The target is a transcriptional regulator from Cupriavidus. Its binding site is largely helical, with leucines and other nonpolar residues bordered by glutamines and acidic side chains.

Target sequence: MEDQTPAEEPGAEDMDPAVAGILQVLWTASQETDGKRWSLARISKRAGVQMSVLRRVLTQLEQLELAETTMDEEGRGTAHLTEEGEALCAELFDGQASQLTRH

The starting design is an 80-residue minibinder that meets this site with two helices.

Starting sequence: MREREREGERREREREREQMGETAFAIVFLMFYVLYRDVREFMRGGGTEEDARELKEKIRRFSKFLERIIERFLRLLRAQ

In silico complex, binder last:
């Protein structure tokens, strides 16, 4: 019975897909929520990445000033794109969203 | 003994720099991937003068983002 997974999966060490997925989820959150910030748990589930990977990428995005991690009133971590992060994600994903909404 | 501690601290800093570089490269790679896809779609036909204008503007905006990402990355490398 191999129910226990190791602390990390082989794909978890490959950061390229995780970065794209996390940015996409943050972009989605910025467009769907009116000032509400997604918790790290929600982002992790939606992006399909482990929390350790998410925290590492968010730290790096924060150092590049593309994302911010904040705390809600209950002390739970949340994250959102900065103004520059939103502009970047719009360039990265807007063409894809435009094509999908063009009927 | 102290040499081992200093060597360990240097390797830890190098690791942090490498991880930052990996994320920055991933973002830049995504930018180029999106541009490649848009250029290919434009060249496949159906591209209008307006599509060409939008593509040129996107390239200009990506160039500005690239400059800022590199500047911030270099700033972080210089900071202690």
């Amino acid at each position: 019975m191999e129910d226990q997974t190791p602390a990390e999966e082989p794909g978890a060490e490959d950061m390229d897909p995780a970065v794209a997925g996390i940015l996409q989820v943050l972009w989605t959150a910025s467009q769907e929520t009116d000032g509400k910030r997604w918790s790290l748990a929600r982002i992790s589930k939606r992006a399909g990445v482990q929390m350790s990977v998410l925290r590492r990428v968010l730290t790096q995005l924060e150092q590049l000033e593309l994302a911010e991690t904040t705390m809600d009133e209950e002390g739970r971590g949340t994250a959102h794109l900065t103004e520059e992060g939103e502009a970047l994600c719009a360039e990265l994903f807007d063409g894809q969203a435009s094509q999908l909404t063009r009927h | 003994m102290r040499e081992r501690e200093r060597e360990g601290e240097r390797r830890e800093r190098e690791r942090e720099r490498e991880q930052m570089g990996e994320t920055a490269f991933a973002i830049v790679f995504l930018m180029f991937y999106v541009l490649y896809r848009d250029v290919r779609e434009f060249m496949r036909g159906g591209g209008t003068e307006e599509d060409a204008r939008e593509l040129k503007e996107k390239i200009r905006r990506f160039s500005k983002f690239l400059e800022r990402i590199i500047e911030r990355f270099l700033r972080l490398l210089r900071a202690q």

All structures and binding outcomes here are computed, so they are plausible estimates and not measurements. Each round mutates the incumbent, the best binder so far.

## Round 1

Binder I27 grazes a leucine-rich target patch, while R61, R68 and R72 form salt bridges with target E91, E84 and E65/E84, respectively. Is predicted binding weaker or stronger with I27Y/R61H/R68H/R72K?

Result: Weaker, with no reliable bound arrangement. Tyrosine may crowd the patch, and mostly neutral histidines may weaken the charge pairing, but these effects cannot be separated. The starting design stays.

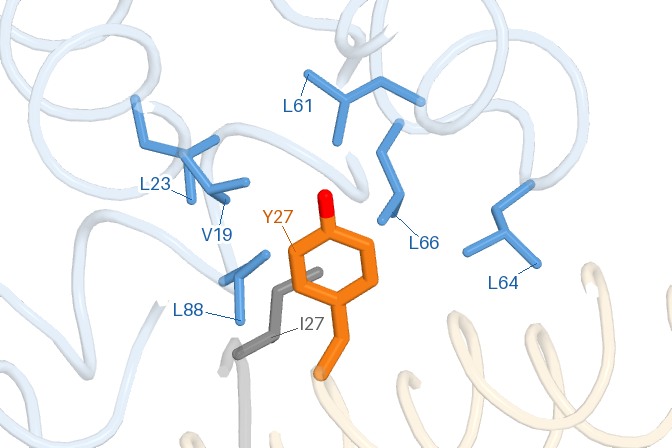
I27Y is shown with target V19, L23, L61, L64, L66 and L88, with the old side chain gray, the new one orange and target residues blue. The close-ups each come from a single predicted structure, whose polar contacts are dashed; the text follows the consensus of the predictions, so the two can differ.

## Round 2

Binder Q19, in the first helix, makes a backbone hydrogen bond to target Q60. True or false: Q19E would outperform the incumbent?

Result: False, the two are predicted to tie, and the incumbent stays. Glutamate only brushes target R56 and Q60, apparently gaining little from the nearby positive charge.

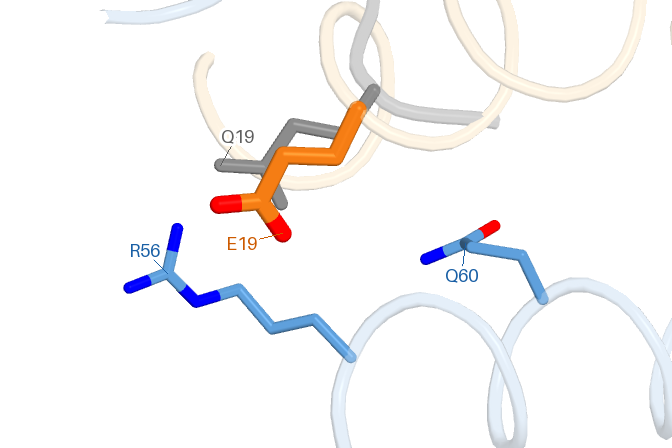
Q19E is shown with target R56 and Q60.

## Round 3

Binder M31, in the first helix, rests against target L88 and L92. What is the expected outcome of M31Q?

Result: Probably diminished binding, so it is dropped. The binder cannot be placed with confidence. Glutamine is similar in size, but its polar amide likely suits the leucines poorly.

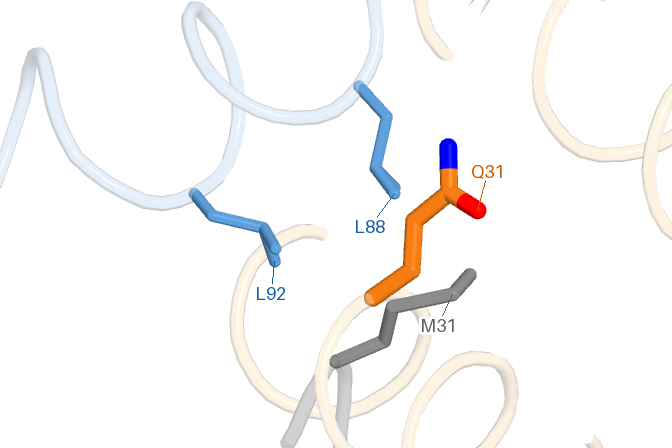
M31Q is shown with target L88 and L92.

## Round 4

Binder T23 hydrogen-bonds to target Q60, binder R61 and F62 contact target E91, and binder R68 pairs with target E84. Is T23E/R61D/F62L/R68K favourable or unfavourable for binding?

Result: Unfavourable in the prediction, and discarded. No dependable complex emerges. Aspartate at 61 could repel target E91, though no single mutation can be blamed.

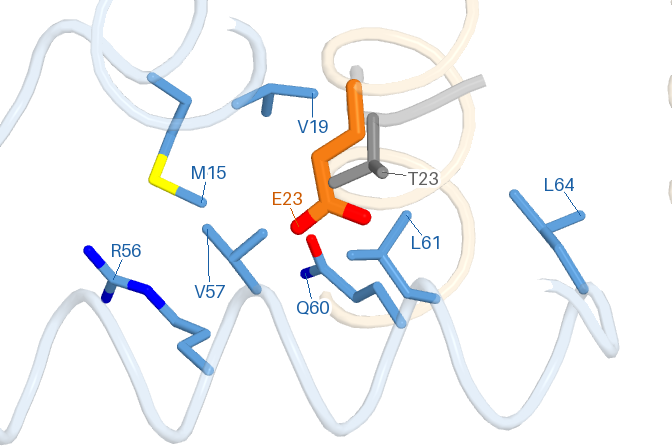
T23E, with the variant overlaid on the earlier pose, is shown with target M15, V19, R56, V57, Q60, L61 and L64.

## Round 5

Binder V34 touches target L92, binder R61 pairs with target E91, and binder I69 grazes target L64. Binder E41 has no lasting contact. Should binding be weaker or stronger with V34M/E41D/R61K/I69T?

Result: Weaker, as modelled, so the incumbent stays. The variant's placement is too uncertain for contacts to explain why.

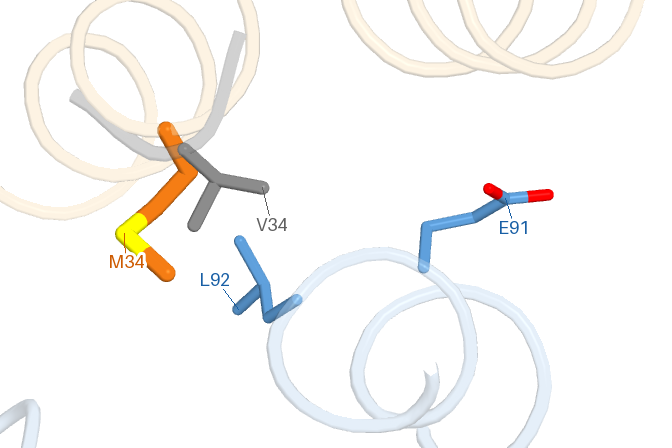
V34M, with the variant overlaid on the earlier pose, is shown with target E91 and L92.

## Round 6

Binder R68, in the second helix, forms a salt bridge with target E84. True or false: R68H alone would beat the incumbent?

Result: False, a tie is predicted, and R68 stays. Histidine hydrogen-bonds to the backbone of target L64 and leans on target E65, perhaps offsetting the lost bridge. R68H alone therefore seems insufficient to explain round 1.

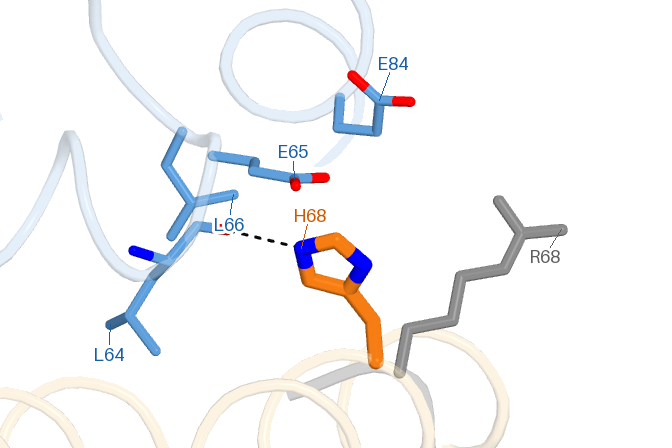
R68H is shown with target L64, E65, L66 and E84.

## Round 7

Binder K58, in the second helix, hydrogen-bonds to the backbone of target E91. What outcome is expected from K58N?

Result: Probably diminished binding, with no well-defined complex, so K58 stays. Asparagine may be too short to reach that backbone, and it lacks a positive charge to complement the glutamate.

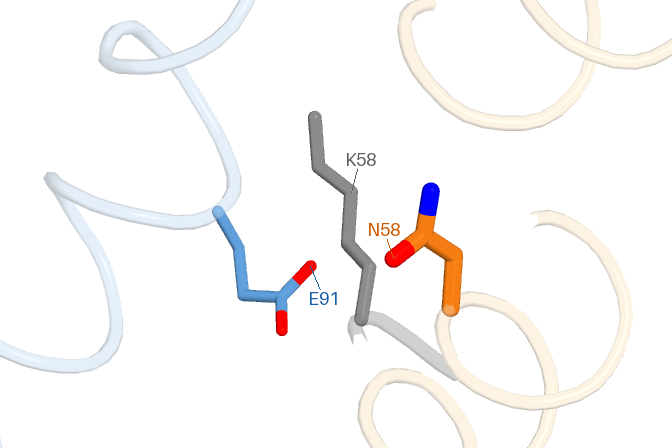
K58N is shown with target E91.

## Round 8

Binder F65, in the second helix, lies against target A87 and L88. Is F65M favourable or unfavourable?

Result: Favourable for predicted binding, and the variant becomes the incumbent. Methionine keeps those contacts and adds target E91, although binder M20 loses its packing against target Q63 and L64. A nonaromatic side chain may fit this helical surface better than a rigid ring.

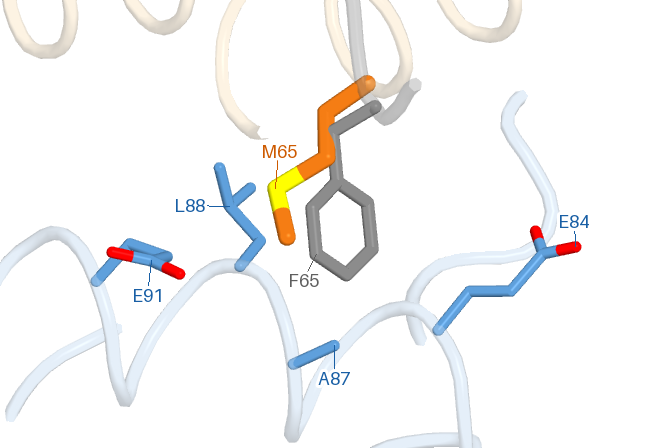
F65M is shown with target E84, A87, L88 and E91.

## Round 9

Binder R72 lies along target L64 and E65 and forms salt bridges with target E65 and E84. Is binding expected to be weaker or stronger with R72I?

Result: Neither, by the prediction, so R72 stays. Isoleucine retains the packing without the bridges. Compensation may come from binder R68 pairing with target E65 and binder M20 regaining target Q63.

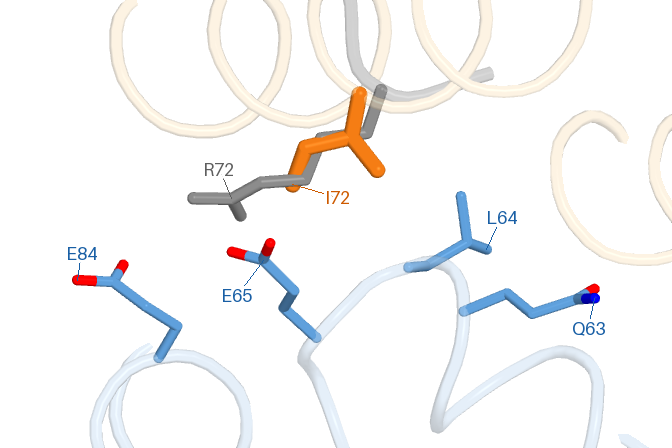
R72I is shown with target Q63, L64, E65 and E84.

## Round 10

Binder M31 still contacts target L88 and L92. True or false: M31L would outperform the incumbent?

Result: False, it is predicted to underperform and is dropped. Leucine touches the same residues, and binder I27 gains contact with target L88, so the contacts do not explain the loss. Methionine's flexible, nonpolar chain may simply fit better.

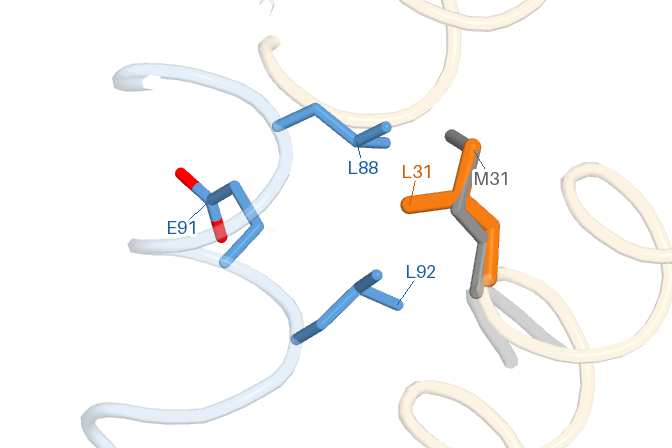
M31L, with the old binder overlaid on the new pose, is shown with target L88, E91 and L92.

## Round 11

Binder M20, in the first helix, now only skims target Q60 and Q63. What is the expected outcome of M20L?

Result: Much improved predicted binding, making this the incumbent. Leucine settles against target Q60 and L64. Its compact, branched shape probably covers the target leucine more effectively.

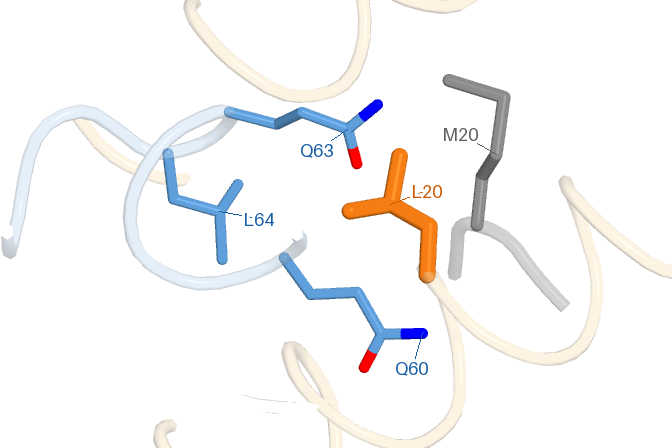
M20L is shown with target Q60, Q63 and L64.

## Round 12

Binder A26 contacts target M15 and V19, while binder I27 and I69 graze the patch around target L64. Binder R72 bridges to target E65 and E84. Is A26D/I27V/I69L/R72T favourable or unfavourable?

Result: Unfavourable, as computed, and discarded. Binder D26 keeps alanine's neighbours, binder V27 meets target L66, and binder A24, L69 and T72 touch target L64. Binder T23 loses target V19. Placing a charge beside nonpolar residues and removing salt bridges may outweigh the added packing.

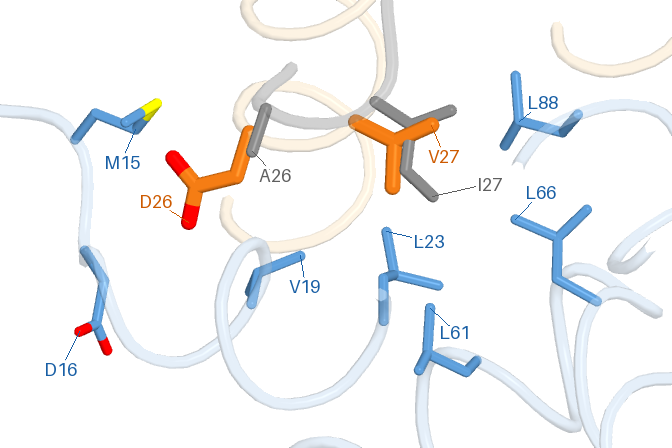
I27V and A26D are shown with target M15, D16, V19, L23, L61, L66 and L88.

## Round 13

Binder A24, in the first helix, scarcely reaches target L64. Should binding be weaker or stronger with A24I?

Result: Stronger in the prediction, so it is kept. Binder I24 and I69 now press on target L64, binder I27 on target L88, and binder F62 on target L92. Binder M31 loses target L88, and binder R75 loses its bridge to target E65. The larger nonpolar side chain plausibly fills a gap.

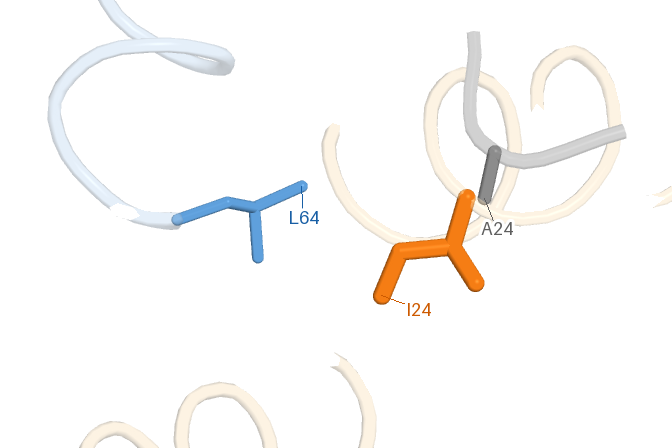
A24I is shown with target L64.

## Round 14

Binder Q19 brushes target R56 and Q60, and binder M65 contacts target A87, L88 and E91. Binder E54 and R60 have no lasting contacts. True or false: Q19D/E54A/R60E/M65I would beat the incumbent?

Result: False, the computed outcome is a tie, and the incumbent stays. Binder D19 meets target Q60, while binder I65 keeps target A87 and L88 but loses E91. Position 65 may tolerate another aliphatic residue, though opposing effects could be cancelling.

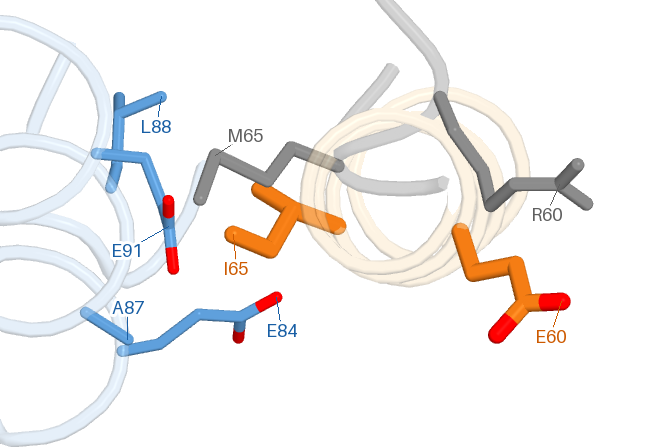
M65I and R60E are shown with target E84, A87, L88 and E91.

## Round 15

Binder E16 makes no consistent contact. In the second helix, F62 touches target E91 and L92, I69 touches target L64, and L76 touches target Q63. What outcome is expected from E16Q/F62L/I69M/L76F?

Result: Probably improved binding, and all four are carried forward. Binder Q16 grazes target Q60, binder L62 retains only target E91, and binder M69 and F76 keep their predecessors' partners. The contacts offer no clear explanation, and no mutation can be credited alone.

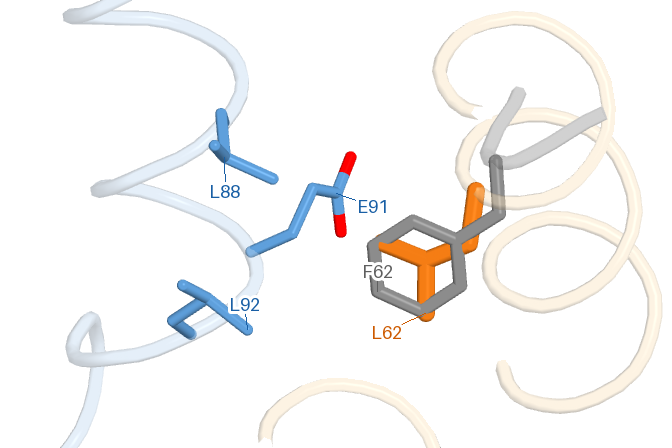
F62L is shown with target L88, E91 and L92.

## Round 16

Binder R17, in the first helix, has no persistent contact with the target. Is R17L favourable or unfavourable?

Result: Neither; it looks neutral in the prediction, and R17 stays. Leucine also finds no steady partner, presumably because this position lies outside the interface.

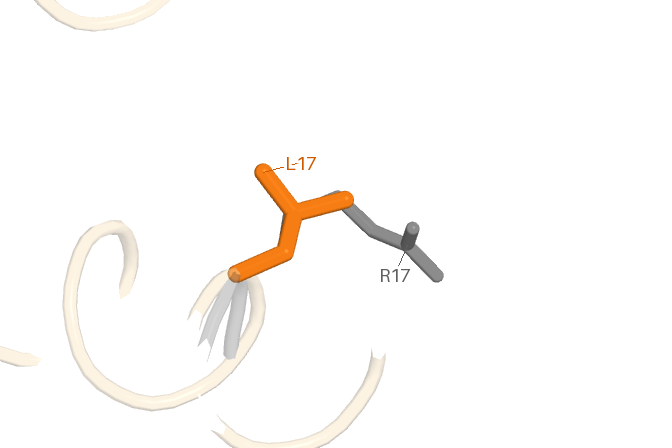
R17L is shown with the old binder overlaid on the new pose and no target residue close enough to draw.

## What the predictions favor

The best design comes from round 15 and carries E16Q/M20L/A24I/F62L/F65M/I69M/L76F. Its interface is confidently modelled, and its predicted binding is far better than the starting design's.

Final sequence: MREREREGERRERERQREQLGETIFAIVFLMFYVLYRDVREFMRGGGTEEDARELKEKIRRLSKMLERMIERFLRFLRAQ

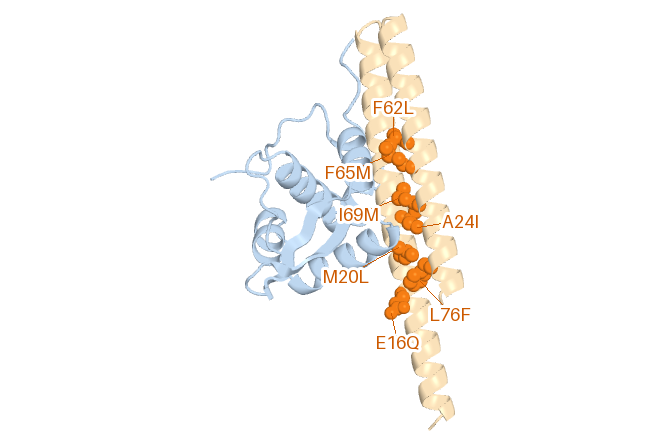
The final complex shows the target in pale blue and the binder in pale orange, with mutated side chains as orange spheres.

The predictions favor well-fitted nonpolar side chains around target L64 and L88. The clearest evidence is for binder leucine at 20, isoleucine at 24 and methionine at 65, each helpful as a single mutation. Binder A26, I27, F29, L30, V34 and M69 extend the nonpolar surface. Methionine at 31 fares better than glutamine or leucine, although it is not among the final design's steady contacts.

At the acidic rim, the modelled interface uses long, positive side chains: binder K58 and R61 meet target E91, and binder R68, R72 and R75 meet target E65 or E84. Positions 68 and 72 each tolerate a replacement when other contacts appear.

The predictions argue against shortening binder K58 to asparagine or making position 31 polar. More tentatively, since the evidence comes from combined mutations, they discourage acidic residues at binder 23, 26 or 61, a bulky ring at 27, and replacing several rim arginines at once.